# Side-chain replacements in a minibinder against Cas2

The target is Cas2 from a candidate-phylum bacterium, a CRISPR-associated endonuclease from a family involved in spacer acquisition.

Target sequence: MPKLTNTKRIIIRRAVLRSLKYAGAQLIELAAIPLMARYKGMFQLRPVVVQKIINSLVHEGELERRGKDKYYLTDLGAVRLLPVLRLVKATDGNTRILVFDIPESRRKLRDRFRYHIKLLGFKRHQQSVWVSQYQCEDWIEWLIGYHQVGDFVSLYIGRLVR

Starting binder, 80 residues: MSKKEEFEKYYEKIEKEVSKEFKKLENKTKKEAKKIYSKLYKKYLKELKEKFPEELEEADENGQLPGLFMIEDVLDVLNQ

Backbone model:
């Protein structure tokens, strides 16, 4: 089996995660995903190498095995893709407004949540109010669940009038 | 040849070039790789937006841009 550098291994792992992300959140037979077939061609991957990468992603908690050759992208797996997903850059003329006040007792969680919403294009508008122009509602819901901050966060979608 | 068929043929060319560069990745320094991949990304994204804006947007929405995704992933990992 060819050895991969740490950099190449990380990139191939991301390709597997992207294949599942674009196939949806439902149970997916990985071999049936067209994007996965294109990656296998581009990386010239043998099936045993692909399976080892998948097993590693399951072990790390980024994928969940749900049957023979069927996998589900976990919240952790989705968050690991967040910095590089292009879907978050689409716009529709509306503004997304995120209002949150996470308690001081959860400062580390607040800092991680802020980091992730910045990746979705949110910028601080004023105290406790963050705004983005991107269509990122699905990602925000995933982040809220991932960080378990639903009790502290409100999301609004609206048109800037003035 | 339809505009969509032109896009697909051009995009296959991107995939082949990116695959070739990925095979060489471990033989390059971090600085060399960043420069090469940044140049490829800027070139391909500019040309795709100029020649195939609608086809690019549709492929992006459907997740069918593995060539560009590969470049983006390399750059993100190298910038860490």
């Amino acid at each position: 089996m060819p050895k991969l550098t740490n950099t190449k291994r990380i990139i191939i792992r991301r390709a597997v995660l992207r294949s599942l992300k674009y196939a949806g959140a439902q149970l997916i037979e990985l071999a049936a995903i067209p994007l996965m077939a294109r990656y296998k061609g581009m990386f010239q991957l043998r099936p045993v190498v692909v399976q080892k990468i998948i097993n590693s992603l399951v072990h790390e908690g980024e994928l969940e095995r749900r049957g023979k050759d069927k996998y589900y992208l976990t919240d952790l797996g989705a968050v690991r893709l967040l910095p590089v997903l292009r879907l978050v850059k689409a716009t529709d003329g509306n503004t997304r407004i995120l209002v949150f006040d996470i308690p001081e007792s959860r400062r580390k969680l607040r800092d991680r949540f802020r980091y992730h919403i910045k990746l979705l294009g949110f910028k601080r508008h004023q105290q406790s109010v963050w705004v983005s122009q991107y269509q990122c509602e699905d990602w925000i819901e995933w982040l809220i669940g991932y960080h378990q901050v639903g009790d502290f966060v409100s999301l609004y979608i609206g048109r800037l009038v003035r | 040849m339809s505009k969509k068929e032109e896009f697909e043929k051009y995009y296959e060319k991107i995939e082949k070039e990116v695959s070739k560069e990925f095979k060489k990745l471990e033989n390059k320094t971090k600085k060399e790789a960043k420069k090469i991949y940044s140049k490829l990304y800027k070139k391909y994204l500019k040309e795709l937006k100029e020649k195939f804006p609608e086809e690019l947007e549709e492929a992006d929405e459907n997740g069918q841009l593995p060539g560009l995704f590969m470049i983006e992933d390399v750059l993100d990992v190298l910038n860490q």

The target site combines helical segments within T7–F43 with nearby loops, including Q44 and P83–V88. It mixes hydrophobic residues, such as I11, M42 and F43, with basic ones, such as K8, R14 and R18.

All structures and binding outcomes here come from computation, and none has been measured. Each candidate is made from, and compared with, the best design so far, called the reference. Replacements are always in the binder.

## 1. F22Y and P66K

This pair is predicted to be deleterious. In the reference, F22 in helix 1 nestles against target K8, I11, I12 and F43, while P66 in helix 4 meets target L35, R38, Y39 and M42. The candidate has no reliable bound structure. Either a hydroxyl among hydrophobic groups or a positive charge near target R38 could be responsible.

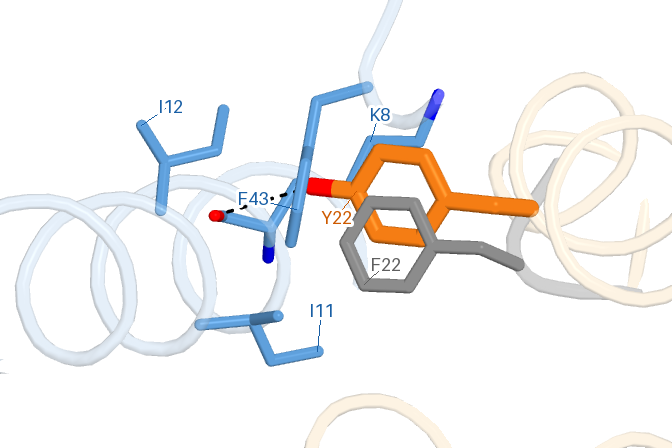
F22Y beside target K8, I11, I12 and F43, with the old side chain gray, the new one orange and target residues blue. Here and below, any dashes link polar atoms that lie close in one sampled model; some don't hold up in repeat predictions, and the text doesn't count them.

## 2. L45Y

L45Y is predicted to be neutral. L45 in helix 2 has no consistent target partner, and tyrosine only grazes target R86. Binder L25 picks up target L4, but the reference stands.

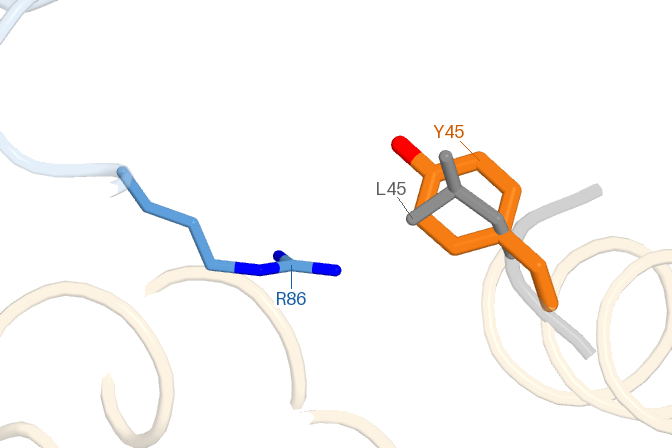
L45Y with target R86.

## 3. E61F

The model expects E61F neither to help nor to hurt. Glutamate and phenylalanine at this helix 3 position both merely brush target Y22. Binder L25 and L78 gain contact with target L4, while binder D76 loses target V84. The ring is not kept.

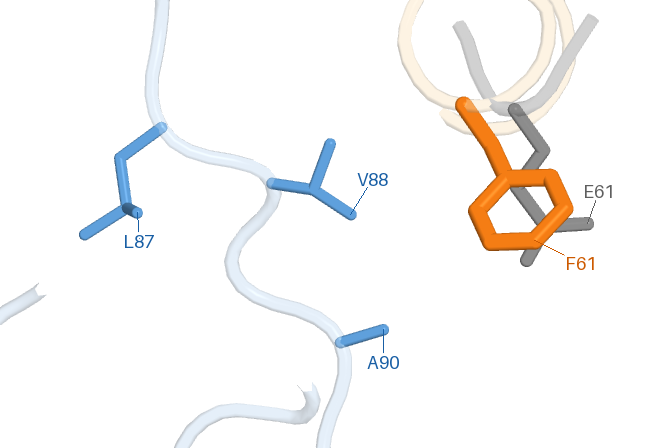
E61F with target L87, V88 and A90.

## 4. P66W and D73E

Together, these replacements are expected to hurt, and the bound arrangement becomes uncertain. D73 in helix 4 lies against target I11 and forms salt bridges with target R14 and R18. Glutamate keeps the charge but may misplace it, and tryptophan may crowd the space that holds P66.

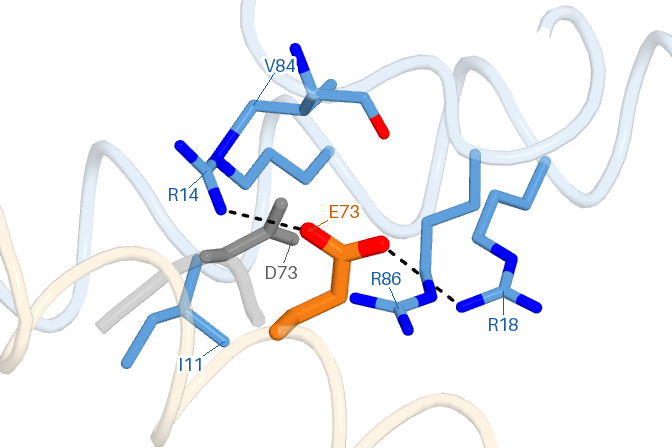
D73E with target I11, R14, R18, V84 and R86.

## 5. E26G and L65A

This candidate is less likely to bind, by the model, which cannot place it dependably. E26 in helix 1 rests against target K8, whereas the loop residue L65 has no lasting target contact. Glycine removes an acid beside a lysine and may loosen the helix, although an effect of alanine cannot be excluded.

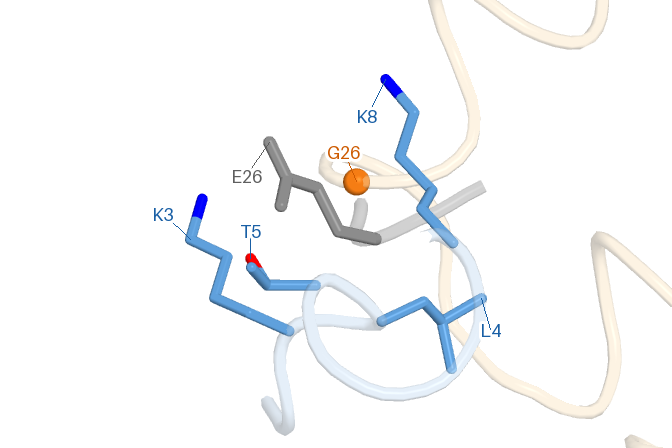
E26G with target K3, L4, T5 and K8.

## 6. M70F

M70F is predicted to destabilize the complex. M70 in helix 4 fits against target M42 and F43, and no convincing docked structure emerges with phenylalanine. A flexible methionine probably suits this space better than a broad, rigid ring.

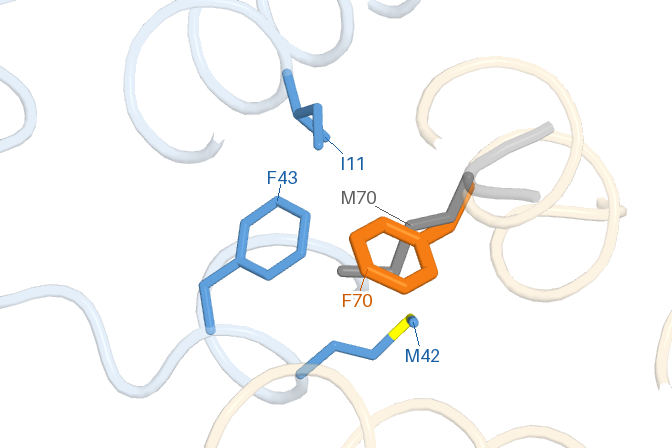
M70F with target I11, M42 and F43.

## 7. F22W

F22W is predicted to be beneficial and becomes the reference. Tryptophan keeps the packing against target K8, I11, I12 and F43, and its backbone now hydrogen-bonds to K8. Binder S19 gains a hydrogen bond to target Q44 and binder E26 a salt bridge to target K8, while binder F69 leaves target Y22. The gain may reflect a better seating of helix 1 more than the larger ring itself.

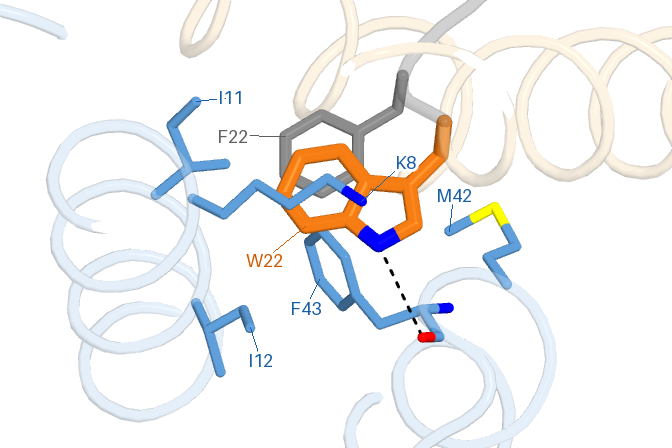
F22W with target K8, I11, I12, M42 and F43.

## 8. D60Y and Q80Y

The double replacement is predicted to bind far worse, with no trustworthy placement on the target. In the reference, D60 in helix 3 only skims target L87, and the terminal Q80 skims target R14. Such light contacts do not explain the loss, although D60 pairs with target R86 in the starting design, so its charge may matter.

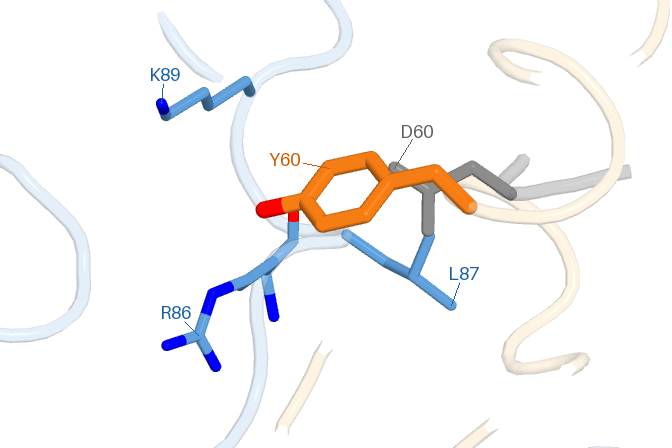
D60Y, overlaid on the reference pose, with target R86, L87 and K89.

## 9. K23L and E72Y

This pair is predicted to stabilize the complex, and both replacements are carried forward. L23 in helix 1 lies against target Q44, as lysine did. In helix 4, position 72 trades a salt bridge with target R86 for packing against target V84 and L87, while binder M70 loses target M42. Covering the hydrophobic loop is a plausible benefit, but neither replacement is tested alone.

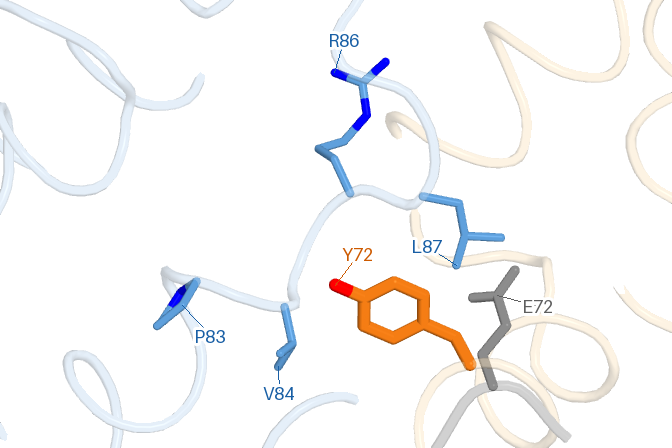
E72Y with target P83, V84, R86 and L87.

## 10. W22F and E26D

A strongly deleterious effect is predicted, and the model settles on no clear complex. In the reference, W22 fills the hydrophobic patch and hydrogen-bonds to target K8 and the backbone of target F43, while E26 forms a salt bridge with K8. Both side chains shrink, so this candidate cannot separate their effects.

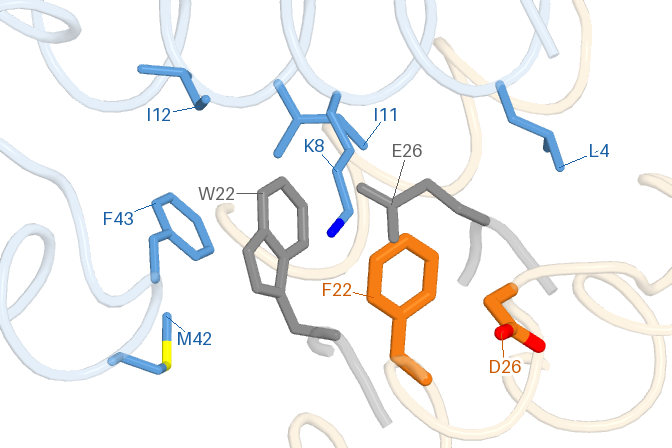
W22F and E26D, overlaid on the reference pose, with target L4, K8, I11, I12, M42 and F43.

## 11. E61V and P66N

These replacements are expected to hurt greatly, leaving the binding mode unresolved. E61 is marginal to target Y22 and R86, whereas P66 is surrounded by target L35, R38, Y39 and M42. Losing the compact, nonpolar proline is the likelier cause, though it is not isolated.

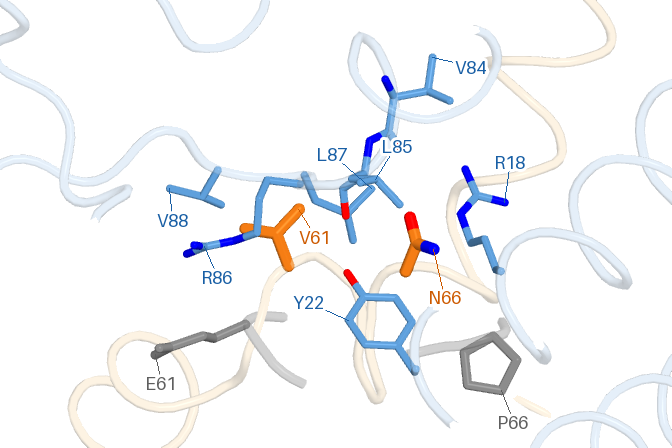
P66N and E61V, overlaid on the reference pose, with target R18, Y22 and V84–V88.

## 12. E57R and E61I

The net effect is predicted to be neutral, so neither helix 3 replacement is kept. Position 57 gives up its salt bridge with target R86 and finds no regular partner. I61 reaches target A90 and binder M70 regains target M42, which may offset that loss.

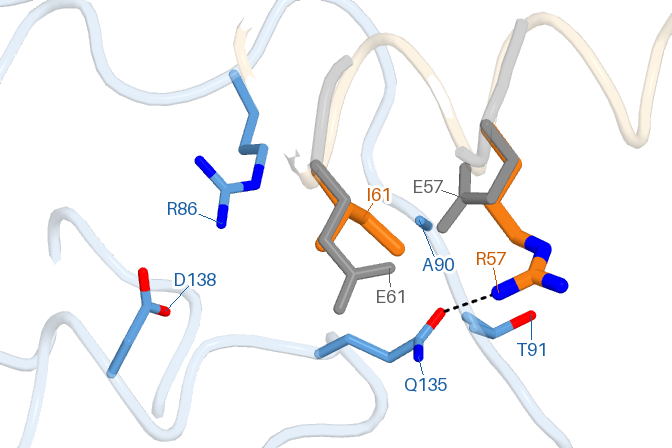
E61I and E57R with target R86, A90, T91, Q135 and D138.

## 13. W22F and Y72L

This candidate is predicted to bind better and becomes the reference. F22 retains the packing and the backbone hydrogen bond to target K8, losing the bond to target F43. L72 covers target V84 and L87, as tyrosine did. Binder V18 and M70 gain target M42, and binder F69 gains target V84, while E26 keeps its salt bridge to target K8 but loses the packing. The smaller side chains may let their neighbors settle closer, though neither can be credited alone.

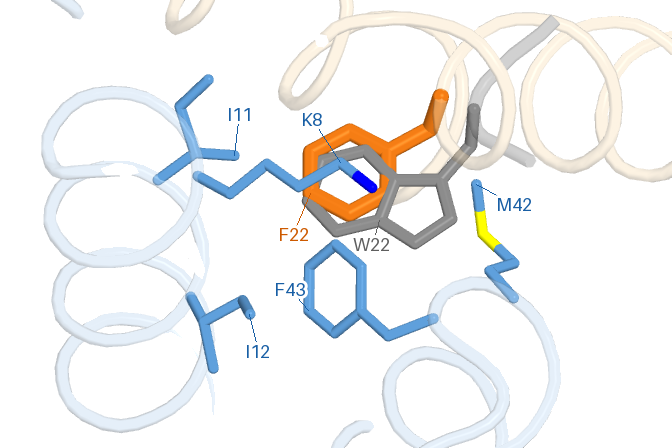
W22F with target K8, I11, I12, M42 and F43.

## 14. Y11F and E26D

By the model, this candidate is much less likely to bind, and its position on the target is undetermined. Y11 in helix 1 is only at the fringe of target R38, whereas E26 pairs with target K8. Suspicion falls on E26D, which is shared with candidate 10.

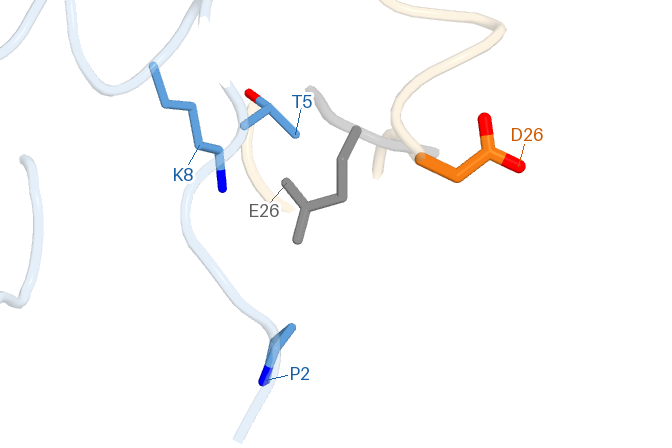
E26D, overlaid on the reference pose, with target P2, T5 and K8.

## 15. Y11K and L56Y

Severe destabilization is predicted, with no credible bound structure. Y11 hardly meets target R38, and L56 in helix 3 hardly meets target L87, so the contacts do not account for the result. Charge repulsion or disturbed packing within the binder is possible.

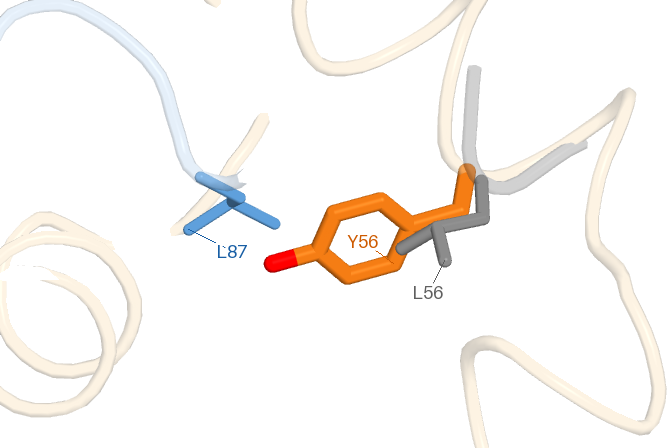
L56Y, overlaid on the reference pose, with target L87.

## 16. E26D

E26D alone is predicted to be strongly deleterious, and no well-defined complex forms. Aspartate keeps the charge but is one methylene shorter and less favorable in helices, so it probably cannot maintain the salt bridge to target K8. This replacement could by itself account for candidates 10 and 14.

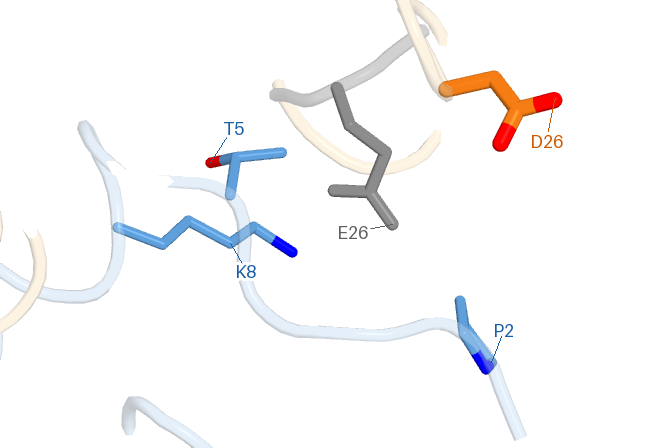
E26D, overlaid on the reference pose, with target P2, T5 and K8.

## 17. E61K

E61K is expected to hurt and is not kept. Like glutamate, lysine makes only glancing contact with target Y22 and R86. Binder L25 gains target L4, but F22 loses its backbone hydrogen bond to target K8. Since phenylalanine is tolerated here in an earlier background, the positive charge near target R86 is a plausible cause.

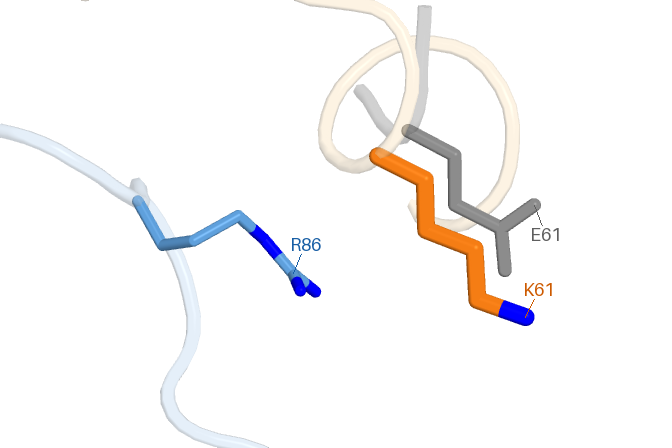
E61K with target R86.

## Final design and target preferences

Candidate 13 is the best overall. It differs from the start by K23L and E72L, and is predicted to bind far better, with a confidently modelled interface.

Final sequence: MSKKEEFEKYYEKIEKEVSKEFLKLENKTKKEAKKIYSKLYKKYLKELKEKFPEELEEADENGQLPGLFMILDVLDVLNQ

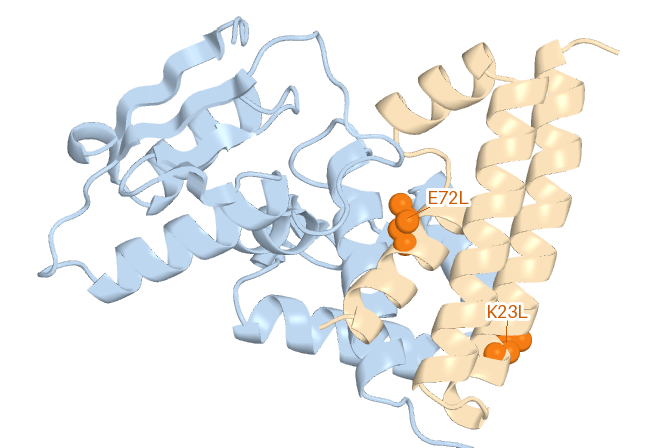
The final complex, with the target pale blue, the binder pale orange and side chains that differ from the start as orange spheres.

The predictions favor closely fitted nonpolar side chains: phenylalanine or tryptophan at binder position 22 against target I11, I12 and F43, methionine at 70 against target M42 and F43, and proline at 66 against target L35 and Y39. They also favor hydrophobic cover of the target V84–L87 loop, supplied by binder L65, L68, F69 and L72. Leucine at binder position 23 accompanies a predicted gain, but its share is unknown, and every change to P66 comes with a second replacement.

Around this core, the modelled interface pairs acids with the target's bases: binder E26 with K8, E15 with R38, D60 with R86, D73 with R14 and R18, and D76 with R14. Length appears to matter as well as charge, most clearly for glutamate at 26. The predictions disfavor aspartate at 26, phenylalanine at 70 and lysine at 61, while aromatic rings added at the peripheral positions 45 and 61 bring no expected gain.